# Designing a minibinder for the acyl-CoA thioester hydrolase YbgC

Target sequence: MSENKIETNWPDLTGRIVGKQHILPVRVYYEDTDFSGVVYHASYLKFMERGRTEVLRMRGVHHHELDTGLHGERLAFAVRHMDIDFLKPARIDDVLEVHTDITECKGVRLIIQQRVMRGDEVLITAKVTAVAISAEGKPRRLPKGLIAKMNGEEAQ

Starting design, a 64-residue minibinder: SMLPAALEYGIDNGYITFDEAKELAAKYGGDDADDIVEMVEVMQEIYDANKKNNDPNASPFIPF

Folding the sequences together gives this model.
Amino acid sequence: MSENKIETNWPDLTGRIVGKQHILPVRVYYEDTDFSGVVYHASYLKFMERGRTEVLRMRGVHHHELDTGLHGERLAFAVRHMDIDFLKPARIDDVLEVHTDITECKGVRLIIQQRVMRGDEVLITAKVTAVAISAEGKPRRLPKGLIAKMNGEEAQ
Amino acid sequence: SMLPAALEYGIDNGYITFDEAKELAAKYGGDDADDIVEMVEVMQEIYDANKKNNDPNASPFIPF
Repeated sequence: MSENKIETNWPDLTGRIVGKQHILPVRVYYEDTDFSGVVYHASYLKFMERGRTEVLRMRGVHHHELDTGLHGERLAFAVRHMDIDFLKPARIDDVLEVHTDITECKGVRLIIQQRVMRGDEVLITAKVTAVAISAEGKPRRLPKGLIAKMNGEEAQ
Repeated sequence: SMLPAALEYGIDNGYITFDEAKELAAKYGGDDADDIVEMVEVMQEIYDANKKNNDPNASPFIPF
């Protein structure tokens, strides 16, 4: 009771669903920037990767435990292609939002639209094409159960 | 239900080409035909990328 608490409740670590999109807040630190405090192009890729990861987490999808109907075969998502526009720079101490919308989840490919926002400003847009692969790097069809989870449909 | 595994085996061992595998997927894949054709297309993309790079450590994929 009298023990000082260490703040342990971080309700927005995973981000939030707002409408059809997932939104993840990101603060820019110096490690993300050049010496002048301008964010490196590659840092945006890391921010967007976190956004995609948190969408999977919230949908209960784990890279290593996809049900394929094959004994013991693990699948993971991997990015095949990114189409990125760098529109405006972010800077040290900016609070950004990574917006993630899964626009297609069927067959073999997962198509994801992402934006990096600062308030109402669009800084980055991206279209990400991902595929499921086995541990050996072989492409696999998305399991029906996974497609249902990603689309918000109940199994059965 | 065995078709995707059979096509992969045939491709890996040189028994069929990617084009032949796509034809077989389209012909015998039933309701899954489009998905199986797409799987073969991705297999071909990986093969082409690895051949173009000529690097045993090359990967056409990056982390998700």

Every structure and binding outcome here is a prediction, with no measured affinities behind it.

## Helix 3 and the C-terminal loop

Trial 1. The binder's Ile36, in helix 3, rests against the target's Arg141. Does Ile36→Val cost anything in predicted binding?

Result: No, predicted binding holds. Valine still reaches Arg141, so isoleucine's extra carbon seems dispensable. The starting design remains the running best.

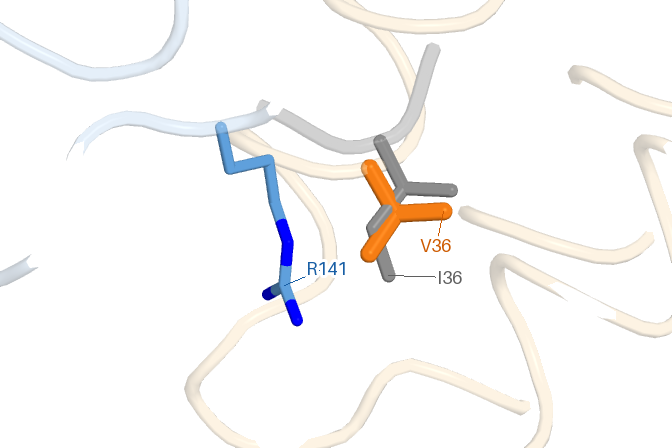
Ile36→Val beside Arg141, with the old side chain gray, the new one orange and target residues blue. The close-ups each come from a single predicted structure, whose polar contacts are dashed; the text counts only contacts that most of the models share.

Trial 2. In the binder, Met39 lies on target Pro139, Phe61 covers target Ala78, Arg80, Val131 and Ile133, and Pro63 only grazes the surface. Is predicted binding preserved, improved or reduced following Met39→Asn + Phe61→Lys + Pro63→Leu?

Result: Reduced, and the binder can no longer be placed reliably. Putting polar side chains at two hydrophobic contacts is a plausible cause, though the replacements cannot be separated. All are discarded.

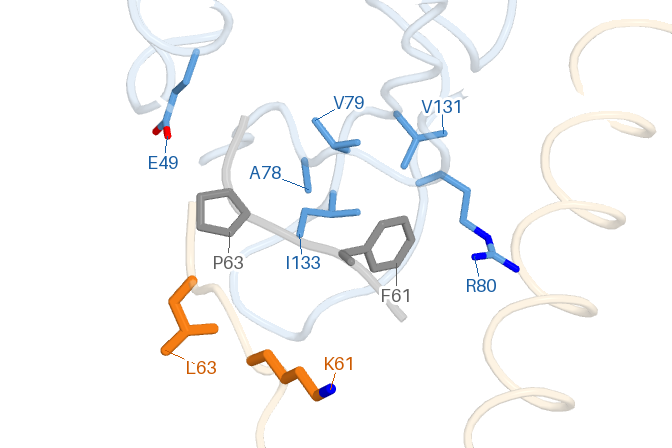
Phe61→Lys and Pro63→Leu, overlaid on the earlier pose, near target Glu49, Val79, Arg80 and Val131.

Trial 3. Binder Ile36 and Met39 touch target Arg141 and Pro139. The terminal Phe64 sits in a pocket of target Arg52, Leu56, Phe77, Leu110, Ile112 and Ala130. Does Ile36→Asp + Met39→Tyr + Phe64→Glu make the modelled binder stickier?

Result: No, it is predicted to be less sticky, again without a trustworthy pose. A carboxylate probably suits that oily pocket poorly, although the other replacements may contribute. The starting design stays.

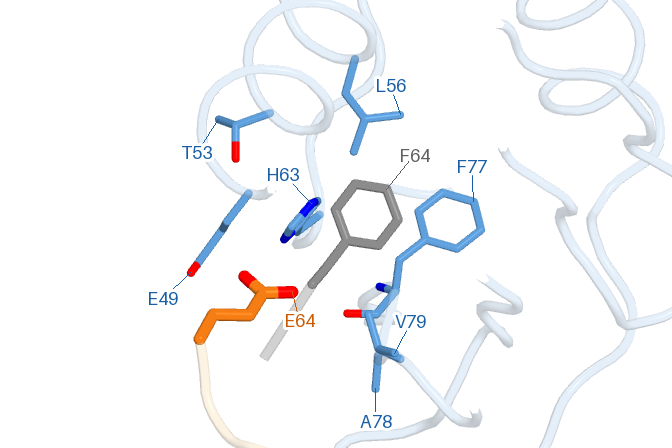
Phe64→Glu, overlaid on the earlier pose, near target Leu56, Phe77 and Val79.

Trial 4. Binder Asn50 has no lasting target contact, and Phe61 covers the patch around target Ala78. Binder Ile62 leans on target Val79 and shares a backbone hydrogen bond with it. Would Asn50→Gln + Phe61→Tyr + Ile62→Ala be an upgrade for predicted binding?

Result: Yes, a large predicted upgrade, and the new running best. Tyr61 picks up target Val79 and gives up Ile133, Ala62 keeps the backbone bond, and Gln50 stays clear. Helix 3 gains contacts with target Arg80 and Val108, including a salt bridge from binder Glu38 to Arg80, but loses some with Arg109 and Arg141. A smaller residue at 62 may let the loop settle better, though no single replacement can take the credit.

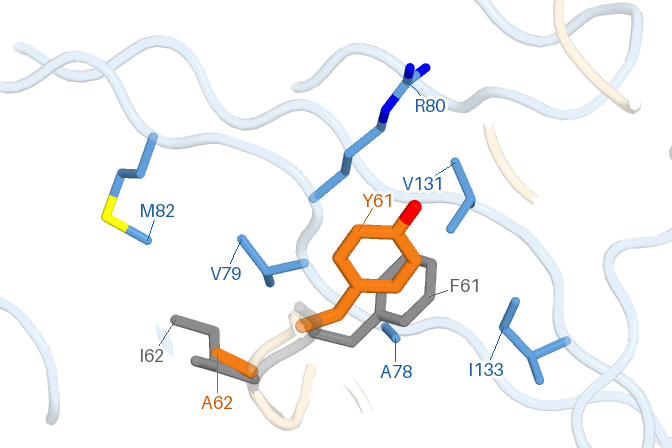
Phe61→Tyr and Ile62→Ala beside target Ala78, Val79, Arg80 and Val131.

Trial 5. Binder Ile36 now only brushes target Arg141. Does Ile36→Val weaken the predicted interaction in this setting?

Result: No, the predicted interaction is essentially unaffected. Valine has no lasting contact, and elsewhere binder Glu41 pairs with target Arg80. Position 36 apparently contributes little, and the trial 4 design stays.

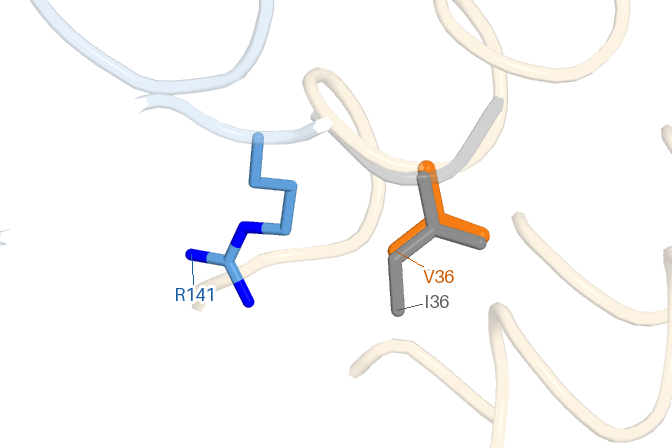
Ile36→Val near target Arg141.

Trial 6. Binder Pro63 lies just before the terminal phenylalanine, scarcely meeting target Val79. Does Pro63→Gly come at a cost to predicted binding?

Result: Yes, predicted binding drops, so proline is kept. Glycine touches just as little, but binder Tyr61 loses its packing against Val79. Proline's ring restricts the backbone, so it probably helps by holding the loop in shape.

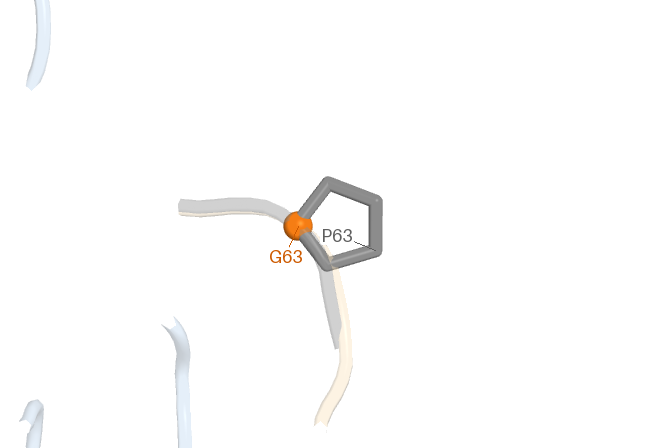
Pro63→Gly, with no target residue close enough to be drawn.

Trial 7. Binder Glu41 skims target Arg80, Ala62 bonds to the backbone of target Val79, and Phe64 fills the pocket. Is predicted binding preserved, improved or reduced following Glu41→Asp + Ala62→Val + Phe64→Tyr?

Result: Greatly reduced, and the variant is dropped. Val62 keeps the backbone bond, but Tyr64 loses target Leu110, Asp41 falls out of reach, and binder Glu38 and Val42 let go of Arg80. The tyrosine hydroxyl may fit the pocket badly, or the branched valine may crowd the loop.

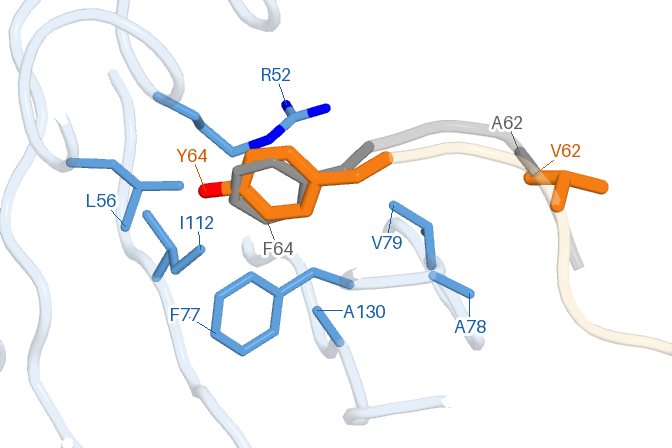
Phe64→Tyr and Ala62→Val near target Arg52, Leu56, Phe77 and Val79.

## Helices 1 and 3 along the basic surface

Trial 8. Binder Pro4, in helix 1, grazes target Arg141. Binder Glu38 forms salt bridges with target Arg80 and Arg109, and Met43 rests on target Pro139. Does Pro4→Ala + Glu38→Ile + Met43→Phe make the modelled binder stickier?

Result: No, it is predicted to be about equally sticky. Ile38 loses both bridges but still packs against target Val108 and Arg109, Phe43 adds target Lys138, and Ala4 makes no contact. New bridges from binder Glu8 to Lys138 and binder Asp35 to Arg141 may help offset the loss. The running best is unchanged.

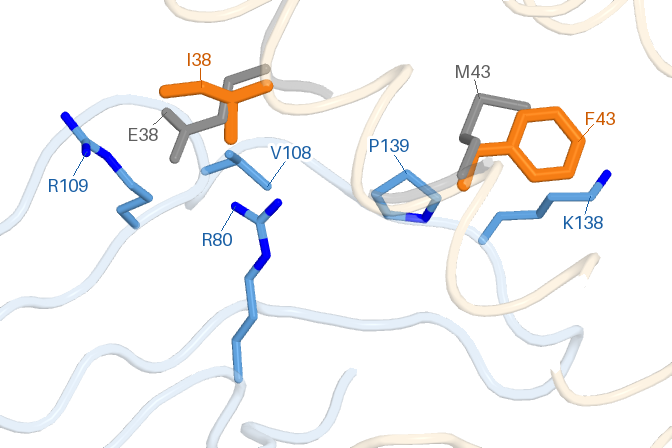
Glu38→Ile and Met43→Phe near target Arg80, Arg109, Lys138 and Pro139.

Trial 9. Binder Pro4 still makes only glancing contact with target Arg141. Suppose someone swapped in Pro4→Asp. Would that be an upgrade for predicted binding?

Result: Yes, a predicted upgrade, and it becomes the running best. Asp4 forms a salt bridge with Arg141. Binder Ile36 and Met39 now pack against that arginine too, and binder Asp35 pairs with target Lys106. As the only replacement, aspartate earns the credit, probably by offering this positive surface a complementary charge.

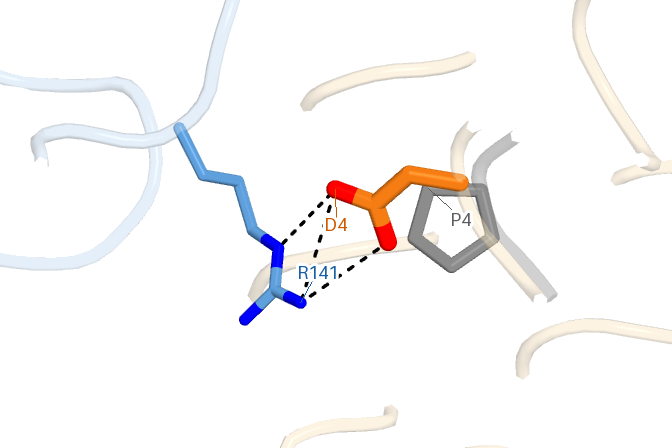
Pro4→Asp beside target Arg141.

## The terminal pocket and helix 3

Trial 10. Binder Asp35 pairs with target Lys106, and Ile36 touches target Arg141. Binder Phe64 fills the pocket, where it now also meets target His63. Does Asp35→Asn + Ile36→Leu + Phe64→Gln weaken the predicted interaction?

Result: Yes, the predicted interaction weakens sharply. Gln64 hardly touches the target and loses the backbone hydrogen bond to Arg52. Asn35 trades its salt bridge for a hydrogen bond to the Lys106 backbone, while Leu36 keeps Arg141. The vacated pocket is the likeliest cause, and the trial 9 design stays.

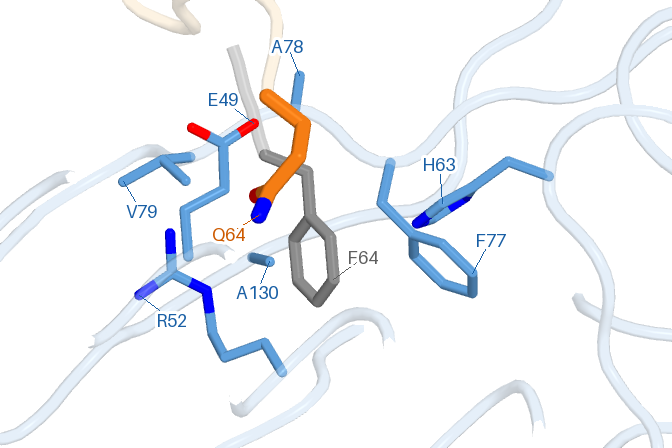
Phe64→Gln near target Glu49, Arg52, Phe77 and Val79.

Trial 11. Binder Asp32 forms a salt bridge with target Arg141, Ile36 packs against the same arginine, and Phe64 occupies the pocket. Does Asp32→Lys + Ile36→Leu + Phe64→Tyr cost anything in predicted binding?

Result: Yes, much predicted binding is lost, and nothing is kept. Lys32 and Leu36 merely brush Arg141, which the lysine's positive charge would be expected to repel. Tyr64 again loses target Leu110, strengthening the suspicion that its hydroxyl is unwelcome.

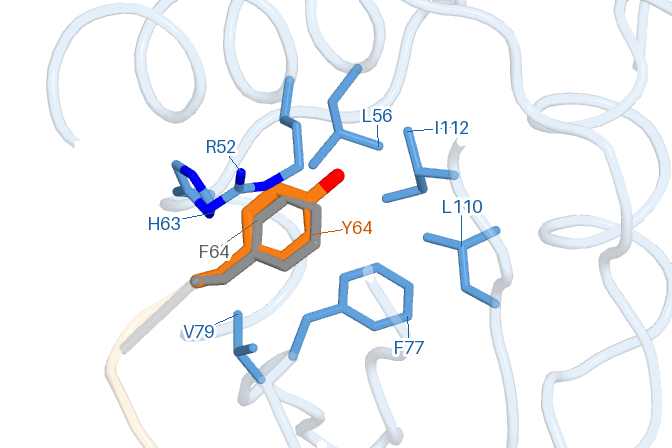
Phe64→Tyr among target Arg52, Leu56, Phe77, Leu110 and Ile112.

Trial 12. Binder Asp32 pairs with target Arg141, Val42 touches target Arg80, Val108 and Pro139, and Phe64 sits in the pocket. Is predicted binding preserved, improved or reduced following Asp32→Trp + Val42→Tyr + Phe64→Lys?

Result: Heavily reduced. Lys64 loses the pocket packing, making only a backbone hydrogen bond with target Phe77, and Trp32 cannot form the salt bridge. Tyr42 adds target Val131, which apparently does not compensate. The running best stands.

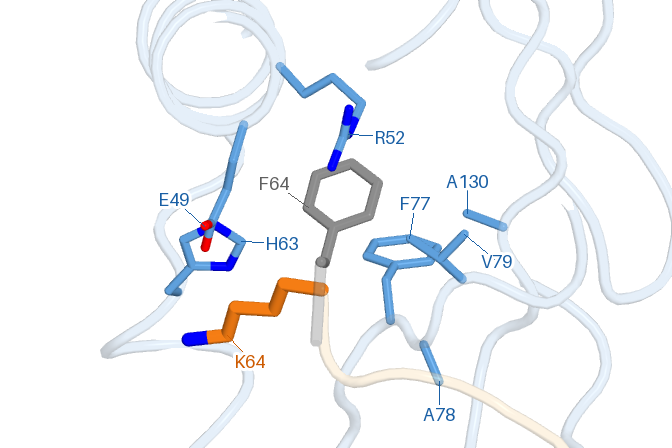
Phe64→Lys near target Arg52, His63, Phe77 and Val79.

Trial 13. Binder Asp35 pairs with target Lys106. Binder Glu41, Ile46 and Pro63 lightly touch the target at Arg80, around Pro139 and at Val79, respectively. Does Asp35→His + Glu41→Arg + Ile46→Met + Pro63→Leu make the modelled binder stickier?

Result: No, it is predicted to be far less sticky and is set aside. His35 loses the salt bridge, Arg41 has no lasting contact, Met46 packs against Pro139, and Leu63 remains peripheral. These small contact changes explain little. Removing two acids near a basic surface and loosening the loop may both matter.

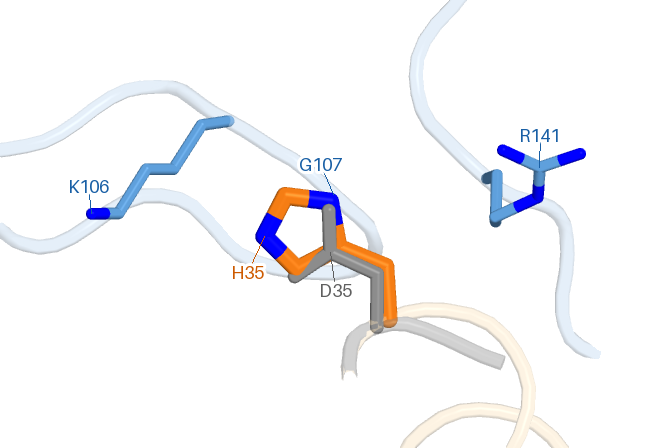
Asp35→His near target Lys106, Gly107 and Arg141.

Trial 14. Binder Glu45 pairs with target Arg80, Tyr61 covers the neighboring patch through target Ile133, and Phe64 fills the pocket. Would Glu45→Arg + Tyr61→Trp + Phe64→Ile be an upgrade for predicted binding?

Result: No, a large predicted downgrade, so the trial 9 design stays. Arg45 loses the salt bridge and Trp61 loses Ile133. Ile64 retains target Leu56, Phe77 and Ala130 but misses Leu110 and Ile112, suggesting that the pocket needs reach as well as hydrophobicity. The charge reversal could also be responsible.

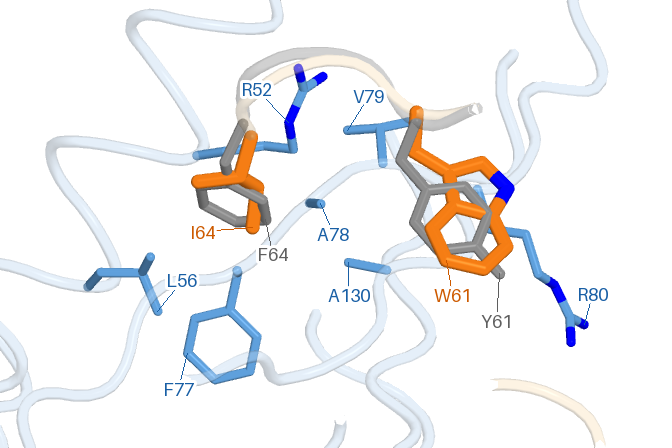
Phe64→Ile and Tyr61→Trp near target Leu56, Phe77, Val79 and Arg80.

Trial 15. Binder Phe64 reaches target Leu110 and Ile112, while its backbone hydrogen-bonds to target Arg52. Does Phe64→Trp alone weaken the predicted interaction?

Result: No, the predicted interaction is essentially unaffected. Tryptophan keeps all the pocket contacts and adds hydrogen bonds to target Thr53 and His63. The pocket evidently accepts a larger aromatic, but the extra bonds bring no clear gain, and phenylalanine stays.

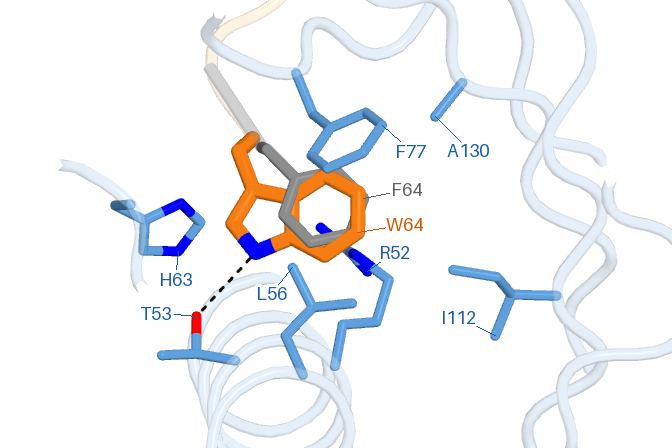
Phe64→Trp among target Arg52, Thr53, Leu56, His63 and Phe77.

## The aromatic loop and the Arg141 site

Trial 16. Binder Ile36 touches target Arg141, and Tyr61 covers target Ala78, Val79, Arg80, Val131 and Ile133. Binder Ala49 and Asn57 have no lasting target contact. Does Ile36→Val + Ala49→Tyr + Asn57→Lys + Tyr61→Phe cost anything in predicted binding?

Result: No, it gains predicted binding and becomes the running best. Val36 and Phe61 keep their predecessors' partners, while Tyr49 and Lys57 stay clear of the target. The contacts do not explain the gain, though the hydroxyl at 61 appears unnecessary.

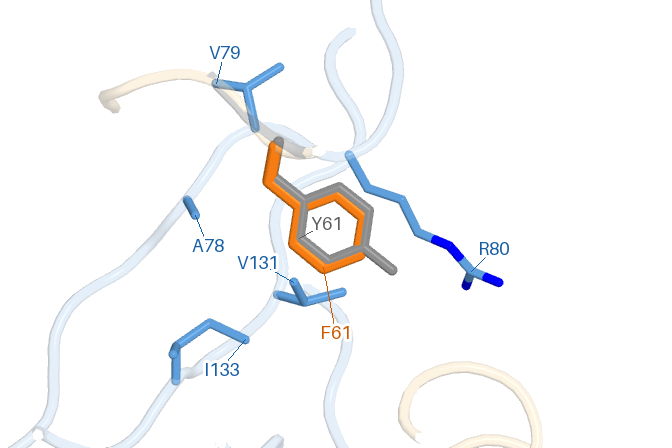
Tyr61→Phe against target Ala78, Val79, Arg80, Val131 and Ile133.

Trial 17. Binder Asp4 and Asp35 pair with target Arg141 and Lys106, respectively, and Phe64 holds the pocket. Is predicted binding preserved, improved or reduced following Asp4→Gly + Asp35→Asn + Phe64→Trp?

Result: Greatly reduced, leaving the trial 16 design in place. Both salt bridges vanish, and binder Ser1 and Val36 lose Arg141 too. Trp64 still fills the pocket and was tolerated alone in trial 15, so the missing acids are the likelier cause.

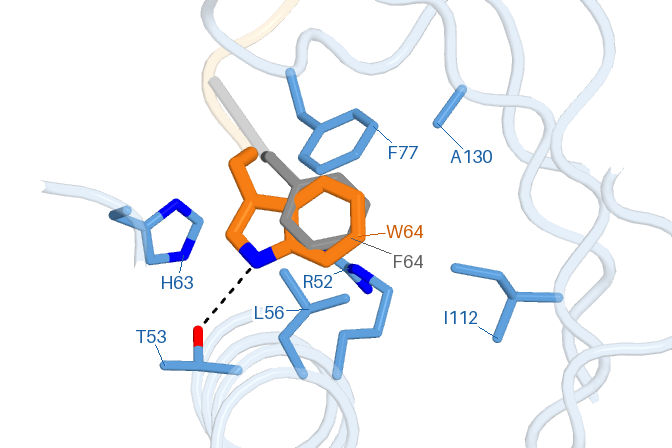
Phe64→Trp near target Arg52, Thr53, Leu56 and Phe77.

Trial 18. Binder Asp4 pairs with target Arg141, Phe61 covers the patch around target Val79, and Phe64 sits in the pocket. Does Asp4→Asn + Phe61→Asp + Phe64→Val make the modelled binder stickier?

Result: No, it is predicted to be far less sticky, with no dependable pose, and is discarded. Losing both aromatic rings and a paired charge probably leaves too little to hold the binder in place.

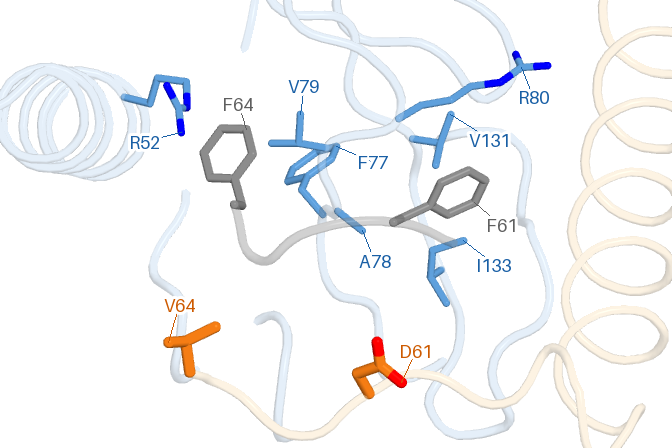
Phe64→Val and Phe61→Asp, overlaid on the earlier pose, near target Arg52, Phe77, Arg80 and Val131.

## What YbgC wants from a binder

The overall best is the trial 16 design, which has a confidently modelled interface and far better predicted binding than the start. It carries Pro4→Asp + Ile36→Val + Ala49→Tyr + Asn50→Gln + Asn57→Lys + Ile62→Ala.

Final sequence: SMLDAALEYGIDNGYITFDEAKELAAKYGGDDADDVVEMVEVMQEIYDYQKKNNDPKASPFAPF

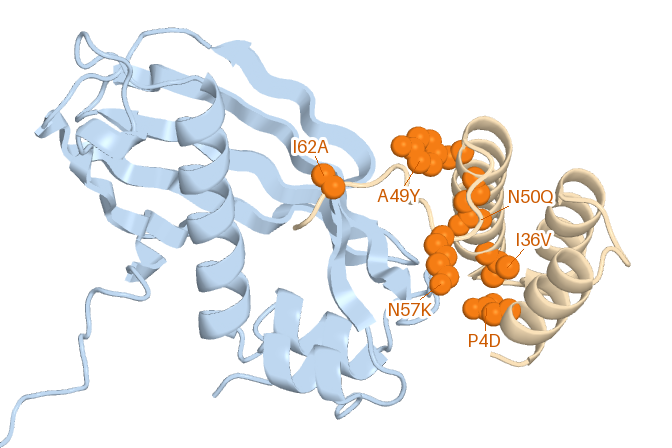
The whole final complex, with the target pale blue, the binder pale orange and side chains that differ from the start as orange spheres.

The predictions favor a C-terminal loop with two aromatic anchors. Binder position 64 suits phenylalanine or tryptophan, reaching target Leu110 and Ile112, and position 61 suits phenylalanine or tyrosine. Between them, the best design uses a small alanine at 62, bonded to the backbone of target Val79, and a rigid proline at 63.

On the helices, the predictions favor acids facing the target's basic residues. The clearest case is binder Asp4 with target Arg141. Binder Asp32, Asp35 and Glu45 pair with target Arg141, Lys106 and Arg80, respectively, though they were only changed in combination. Hydrophobic binder residues at 39, 42 and 43 cover target Pro139, while 36 accepts isoleucine or valine.

The predictions argue against glycine at 63 and, from combined replacements only, against charges at 61, against tyrosine or non-aromatic residues at 64, and against neutralizing or reversing the acids at 4, 32, 35 and 45.